Q: An isoleucine juts from an arginine-rich helical surface of the target, 4-oxalocrotonate tautomerase from the Rhizobium/Agrobacterium group.

The target sequence is: MPTVRIVSNIAEPQKRREIARRLTVVFGRSGVKISHLLFVWQHVELSDVYPGPFSLVDRSLSIEGNFASVTIEVSQKRSKEWRRELLQKTREIFADGLSDEYIFLGLVAVDPDNFLNATSENSRRQEVY

The starting minibinder is: DFDMSVDLGGKDFAEVFGQFLDELNEKLLAIIAKNGNATDSEIFALFGQIDFTELYEEVARRF

In silico complex, binder last:
């Protein structure tokens, strides 16, 4: 069960949907079942984001520029190579076509024994995340 | 373009949606198997040709 939390100024539903579908392909190709994926969007304004003492607005990032802080929670049983490839492909999706972007990626390895999925009885309780 | 406005009439949404996601996964795996040298962008384009609403409605009718 990977969970992906996306803090971003990307707010248009169609854009969010496209990114989620591109990520679904990346995760699916890496061996993750679609039913085990969860993407959660949280909206922020560029003026909320501070690289150090100045906001992205103070730094003159254009209003068309994208910010994303993406945290990927996956099973600690996934190999280092799997994790690195996933991060690289995720970065490409958020950076796609943008000349003015600010993208941060993190991966959190979790113990699947500490995870409970209560969204559906069809969810795997012993899945490697 | 995905619409889950179909009234399930008391059916368990999680079961219907879970089955839909499982069948969608099978379609994605089929695309991947047939296109082993394709880029992720090429797989994404093929995946986007699936009519998600039609698939969901078909699955829901079976419940």
């Amino acid at each position: 069960m990977p969970t992906v939390r996306i803090v971003s100024n990307i707010a248009e539903p169609q854009k969010r949907r496209e990114i989620a579908r591109r990520l679904t392909v990346v995760f699916g190709r890496s061996g993750v079942k679609i039913s085990h994926l969860l993407f959660v969007w949280q909206h922020v304004e560029l003026s909320d984001v501070y690289p150090g003492p100045f906001s992205l607005v103070d730094r003159s990032l254009s209003i068309e520029g994208n910010f994303a802080s993406v945290t990927i929670e996956v099973s600690q049983k996934r190999s280092k190579e799997w994790r690195r490839e996933l991060l690289q492909k995720t970065r490409e999706i958020f950076a796609d076509g943008l000349s003015d972007e600010y993208i941060f990626l993190g991966l959190v390895a979790v113990d699947p024994d500490n995870f409970l999925n209560a969204t559906s009885e069809n969810s795997r309780r012993q899945e490697v995340y | 373009d995905f619409d889950m406005s179909v009234d399930l009439g008391g059916k368990d949404f999680a079961e219907v949606f879970g089955q839909f996601l499982d069948e969608l996964n099978e379609k994605l795996l089929a695309i991947i198997a047939k296109n082993g040298n394709a880029t992720d962008s090429e797989i994404f384009a093929l995946f986007g040709q699936i009519d998600f609403t039609e698939l969901y409605e078909e699955v829901a009718r079976r419940f």

How do the two meet?

A: That isoleucine is target I34, and the binder's first helix lies against it. The second helix covers target V25 and reaches the arginines around it. These structures, like every verdict on binding here, come from computation rather than measurement. Each step is compared with the reference, the best design up to that point.

Q: Binder F52, in the third helix, rests against target R21. Does F52V weaken the interaction?

A: Yes, the predicted interaction is far weaker, and the variant has no reliable placement on the target. Valine is probably too short to reach the arginine side chain that the ring covers.

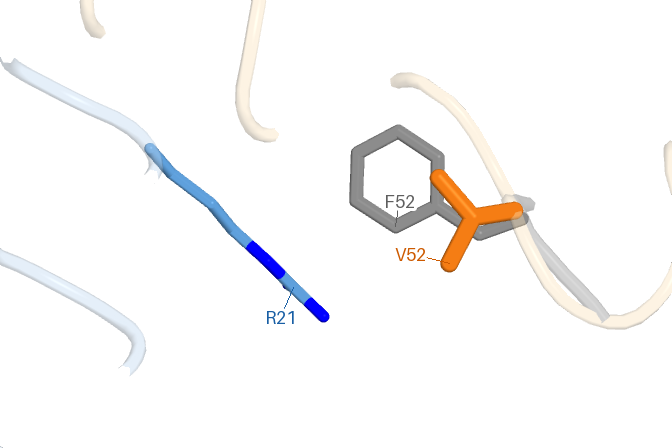
F52V is overlaid on the reference pose, with the old side chain gray, the new one orange and target R21 blue. These views use one predicted model apiece and draw its polar contacts as dashes; the text goes by what most predictions agree on, which may be fewer bonds.

Q: Binder L24 touches target I34, while binder F44 lies across target R21, R22 and V25. My colleague thinks L24M/F44S binds more poorly than the reference. Is that so?

A: Yes, predicted binding is much poorer. The binder shifts, with M24 moving to target S35 and S44 keeping the arginines but losing target V25. Binder L21 and N25 stop packing against target I34, and new contacts from binder L29 and N35 apparently fail to compensate. Losing the ring may loosen the fit, but either mutation could be responsible.

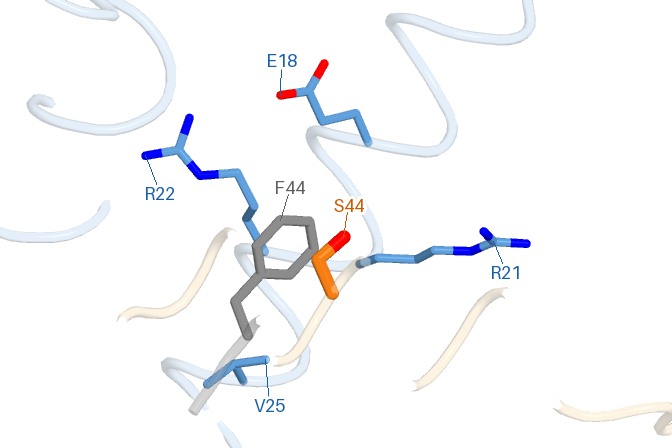
F44S is shown with target E18, R21, R22 and V25.

Q: True or false: L24F, replacing that same first-helix leucine beside target I34, would boost affinity.

A: False; predicted affinity falls steeply, and no convincing complex forms. Phenylalanine is also hydrophobic, so the trouble is probably its larger, more rigid shape.

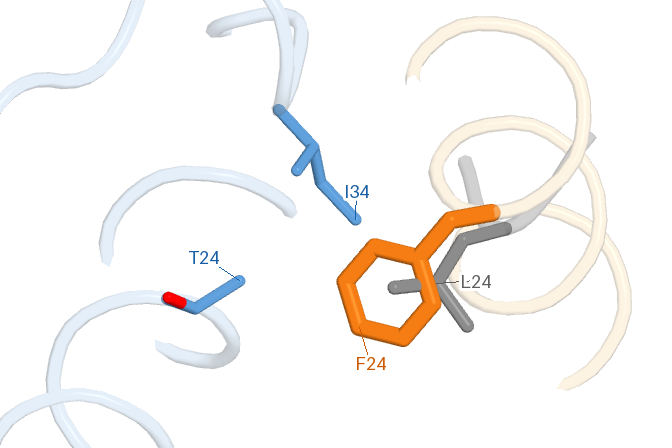
L24F is overlaid on the reference pose near target T24 and I34.

Q: Binder L28 contacts target V25 and I34, and the backbone of binder A38, in a loop, hydrogen-bonds to target R29. After L28A/A38G, does the binder attach better?

A: No, it is predicted to attach far less well, and its position becomes uncertain. Alanine may leave a hydrophobic gap and glycine may slacken the loop, though their effects cannot be separated.

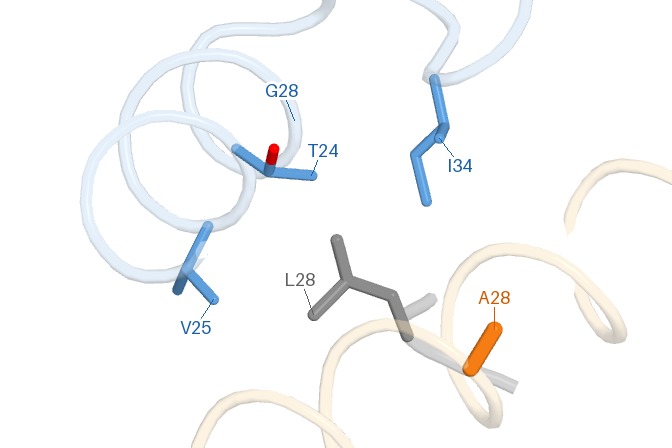
L28A is shown with target T24, V25, G28 and I34.

Q: Binder I43, in the second helix, sits on target V25. Does I43E weaken the interaction?

A: Yes, greatly, according to the prediction, which finds no dependable pose. A charged carboxylate is probably costly to bury against a valine that offers it no polar partner.

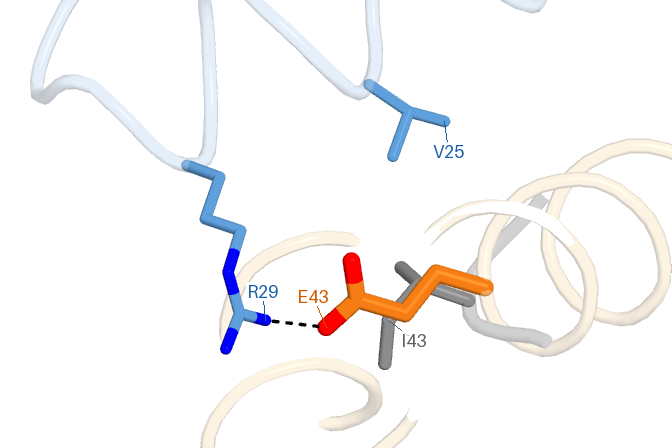
I43E is shown beside target V25 and R29.

Q: Binder A38 holds target R29 through its backbone. My colleague expects A38D to bind more poorly. Do you agree?

A: Yes, modelled binding is much worse, with no clear docking arrangement. An acid near an arginine might seem attractive, but aspartate may disturb the loop shape that presents the backbone. The contacts do not settle the cause.

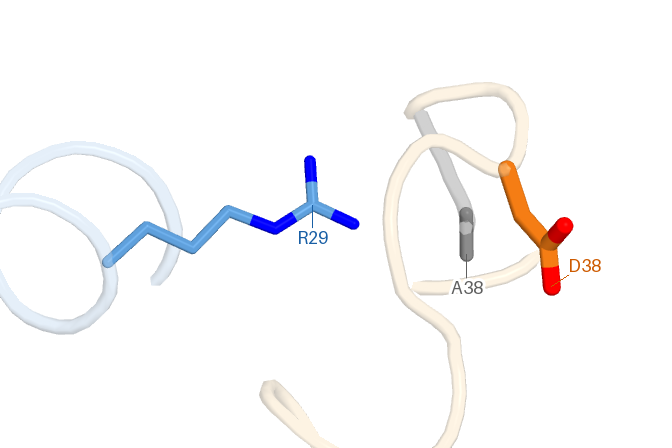
A38D is shown beside target R29.

Q: Binder D40, in the second helix, forms salt bridges with target R29 and K89, and binder L24 meets target I34. True or false: L24D/D40L would raise affinity.

A: False; computed affinity drops sharply, and the binder cannot be placed reliably. The pair puts charge at a hydrophobic contact and removes it from between basic residues, so both mutations plausibly hurt.

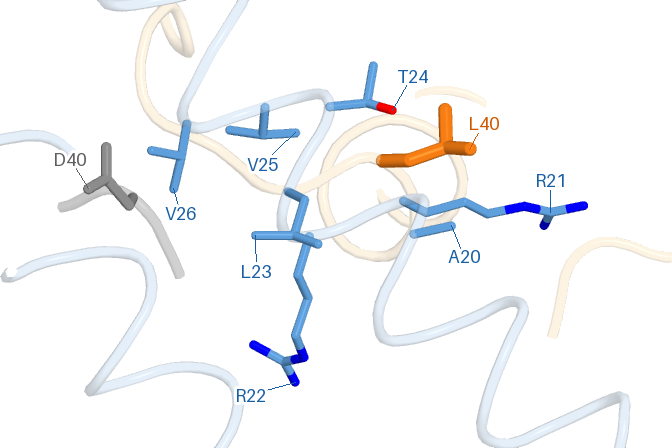
D40L is overlaid on the reference pose, with target residues including R22, V25 and V26.

Q: Binder A14, in the first helix, has no steady target contact, whereas binder F44 covers target R21, R22 and V25. Does A14P/F44Y attach better?

A: No, predicted attachment is far poorer, without a settled pose. Proline lacks the backbone hydrogen that a helix needs and could distort this one, so the result says little about tyrosine itself.

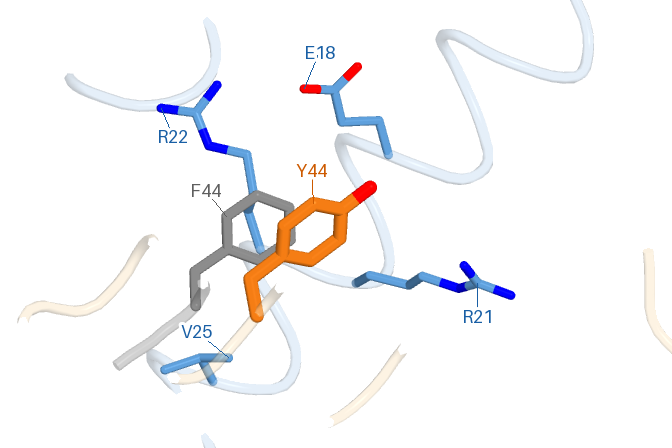
F44Y is shown with target E18, R21, R22 and V25.

Q: Does I43V, shortening the binder side chain that rests on target V25, weaken the interaction?

A: No, the predicted interaction is essentially unaffected. Binder V43 still meets target V25 and also touches target R29. Set beside I43E, this suggests that hydrophobic character matters more here than exact length. With no clear gain, the starting design remains the reference.

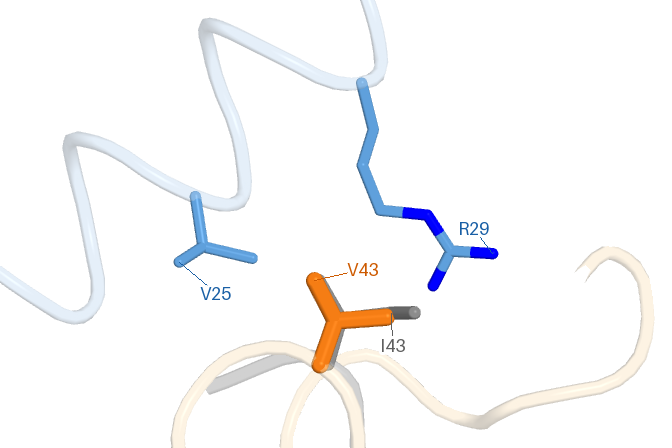
I43V is shown beside target V25 and R29.

Q: Binder D1, at the chain's tip, forms a salt bridge with target R21, and binder L28 lies against target V25 and I34. Does D1P/L28R bind more poorly, as my colleague suspects?

A: Yes, it is expected to bind far more poorly, and no trustworthy complex emerges. Proline cannot keep the salt bridge, while arginine brings bulk and positive charge to a hydrophobic patch on a basic surface. Either could explain the loss.

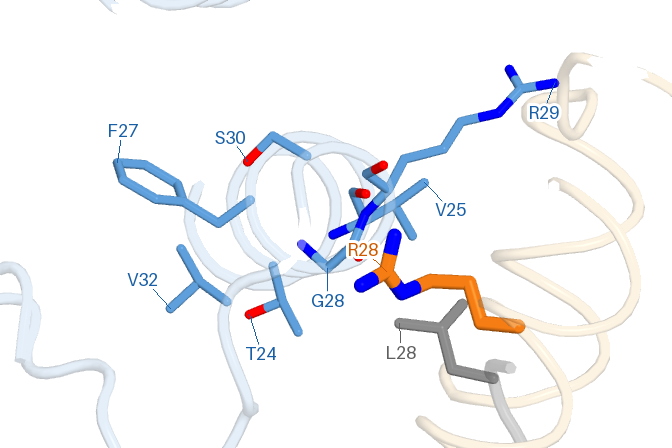
L28R is overlaid on the reference pose, with target residues including T24, V25, G28 and R29.

Q: Binder L21, in the first helix, touches target I34 and S35, and binder F44 spans target R21, R22 and V25. True or false: L21K/F44M would boost affinity.

A: False; predicted affinity goes down a long way, leaving the pose unresolved. Lysine may suit the isoleucine poorly, and methionine lacks the ring's flat face, but neither is tested alone.

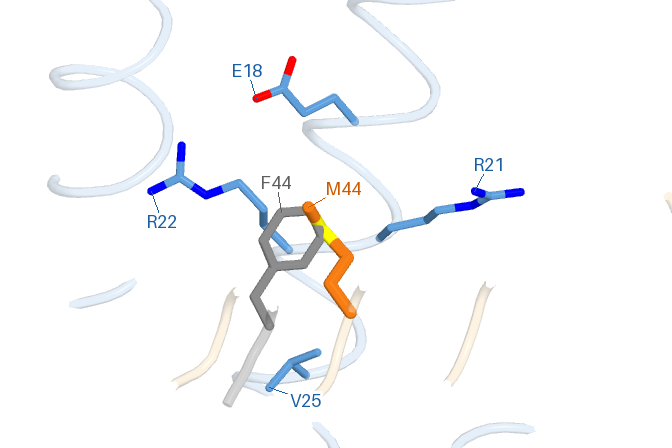
F44M is shown with target E18, R21, R22 and V25.

Q: Binder G48, in the second helix, makes no consistent contact with the target. After G48M, does the binder attach better?

A: Yes, it is predicted to attach better, and this variant becomes the reference. Binder M48 now lies against target R21. The gain comes although binder L21 leaves target I34, binder F47 leaves target T24, and binder D22 loses its hydrogen bond to target S35. Methionine probably covers the arginine's hydrocarbon stem, and it may also steady the helix better than glycine.

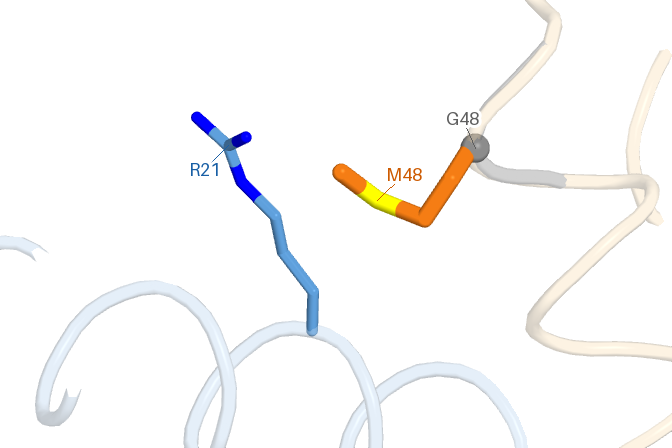
G48M is shown beside target R21.

Q: Binder L29, in the first helix, only grazes target G28, and binder F44 still covers target R21, R22 and V25. Does adding L29Q/F44Y weaken the interaction?

A: No, the predicted interaction tightens, and both mutations join G48M in the reference. Binder Q29 hydrogen-bonds to the backbone of target G28, while binder Y44 keeps the ring's partners. Binder L21 regains target I34, and binder N25 and I32 pick up target K33 and G28, respectively. Binder L28 loses target V25, and binder I43 loses a contact with target R29.

Glycine leaves its backbone accessible, which may suit glutamine's amide, though neither mutation can take sole credit. Since tyrosine is accommodated here, proline looks the likelier problem in A14P/F44Y.

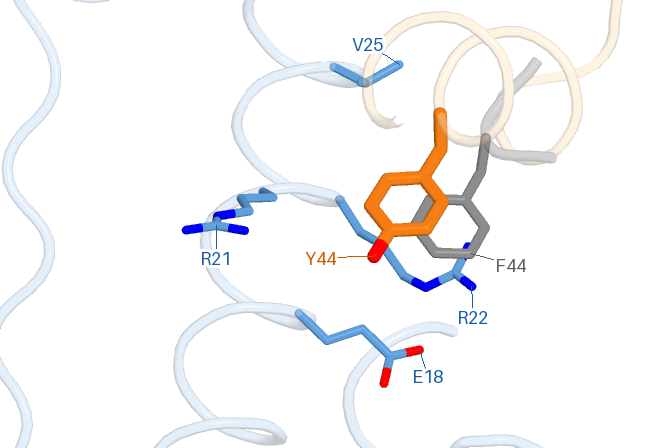
F44Y is shown among target E18, R21, R22 and V25.

Q: Binder Q29 now bonds to target G28, and binder D40 pairs with target R29 and K89. My colleague thinks Q29N/D40Y binds more poorly than the reference. Is that true?

A: Yes, computed binding is much weaker, with no well-defined pose. Asparagine may be too short for the hydrogen bond, and tyrosine cannot form the salt bridges. How the loss divides between them is unknown.

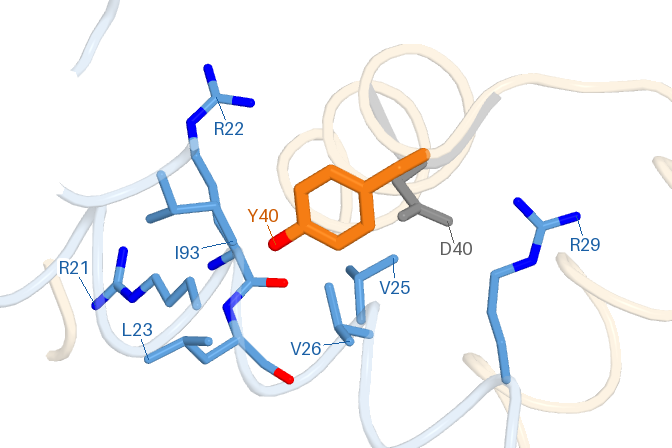
D40Y is overlaid on the reference pose, with target residues including R22, V25, V26 and R29.

Q: Binder L24 leans on target I34, and binder M48 on target R21. True or false: L24M/M48E would increase affinity.

A: False; predicted affinity goes down, though less drastically than in the previous step. Binder M24 keeps target I34, and binder E48 forms a salt bridge with target R21. However, binder D1 switches from target R21 to R17, and among other rearrangements, binder Y44 loses target V25 and binder I32 loses target G28. The new salt bridge may merely replace an existing one at the expense of packing, although L24M could also contribute.

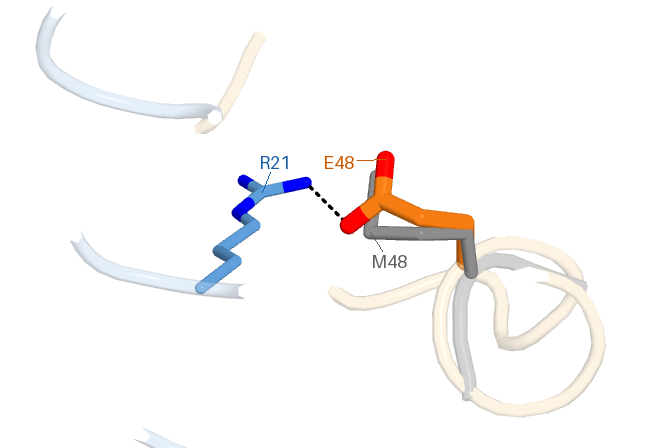
M48E is shown beside target R21.

Q: Binder A14 now just brushes target N122, while binder D40 bridges target R29 and K89. Does the binder attach better after A14M/D40P?

A: No, modelled attachment is far worse, and no credible placement remains. Proline removes the charge and may strain the second helix. An effect of the larger side chain at binder position 14 cannot be excluded.

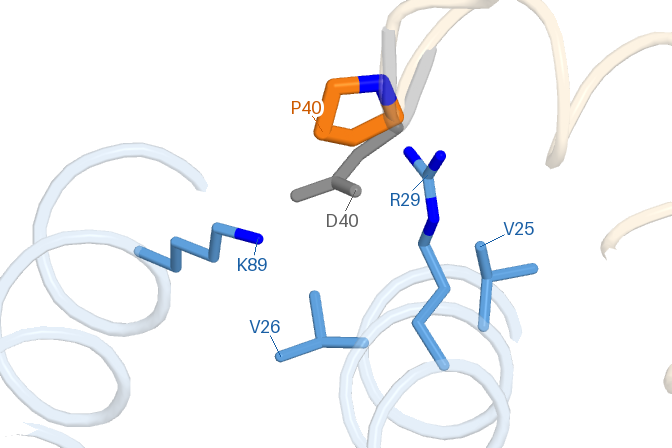
D40P is overlaid on the reference pose near target V25, V26, R29 and K89.

Q: Binder N25, in the first helix, touches target K33 and I34 and hydrogen-bonds to the latter's backbone. Binder D40 has its salt bridges to target R29 and K89. Does N25E/D40W weaken the interaction?

A: Yes, the predicted weakening is large. Binder E25 keeps the asparagine's contacts, and binder W40 lies against target V26, R29 and K89 without salt bridges. Binder L21 and F47 lose target I34, and binder I32 loses target G28. Bulk seems a poor substitute for charge here, though N25E may share the blame.

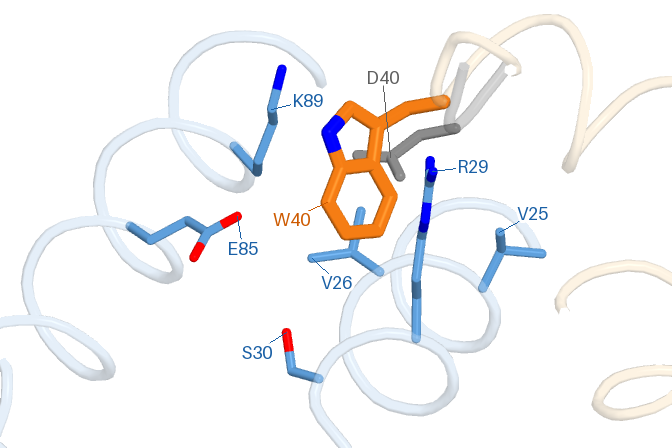
D40W is shown with target residues including V26, R29 and K89.

Q: Which design ranks highest overall?

A: The one carrying L29Q/F44Y/G48M, which has a confidently modelled interface and is predicted to bind far better than the start.

Its sequence is: DFDMSVDLGGKDFAEVFGQFLDELNEKLQAIIAKNGNATDSEIYALFMQIDFTELYEEVARRF

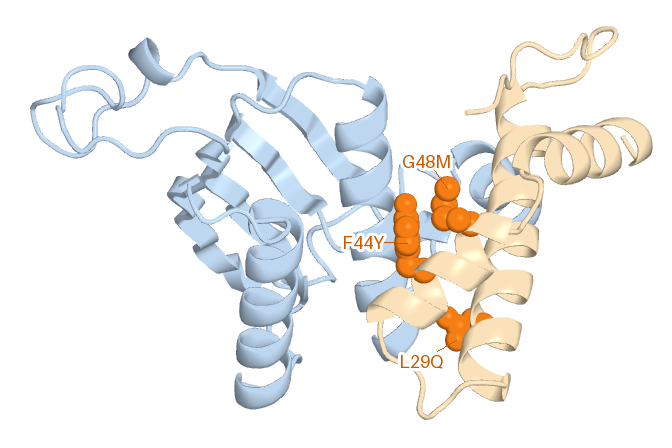
The whole final complex shows the target in pale blue and the binder in pale orange, with the side chains from L29Q/F44Y/G48M as orange spheres.

Q: What does this target want from a binder?

A: The predictions favor a close hydrophobic fit over target V25 and I34, supplied by binder L21, L24, L28, I43 and F47, with valine also acceptable at position 43. They favor covering target R21 with an aromatic ring at binder position 44, methionine at 48 and phenylalanine at 52, while binder D1 supplies the opposite charge.

Around that core, the favored design hydrogen-bonds to the target backbone through N25 and Q29, and holds target R29 through the backbone of binder A38. It also keeps binder D40 between target R29 and K89. Every variant replacing that aspartate fares far worse, although each carries another mutation too.

The predictions argue against charge in the hydrophobic patch, a ring at binder position 24, a short side chain at 52, aspartate at 38 and, less certainly, proline in the helices. Even on this basic surface, they give no support to trading a packing contact for an extra acid.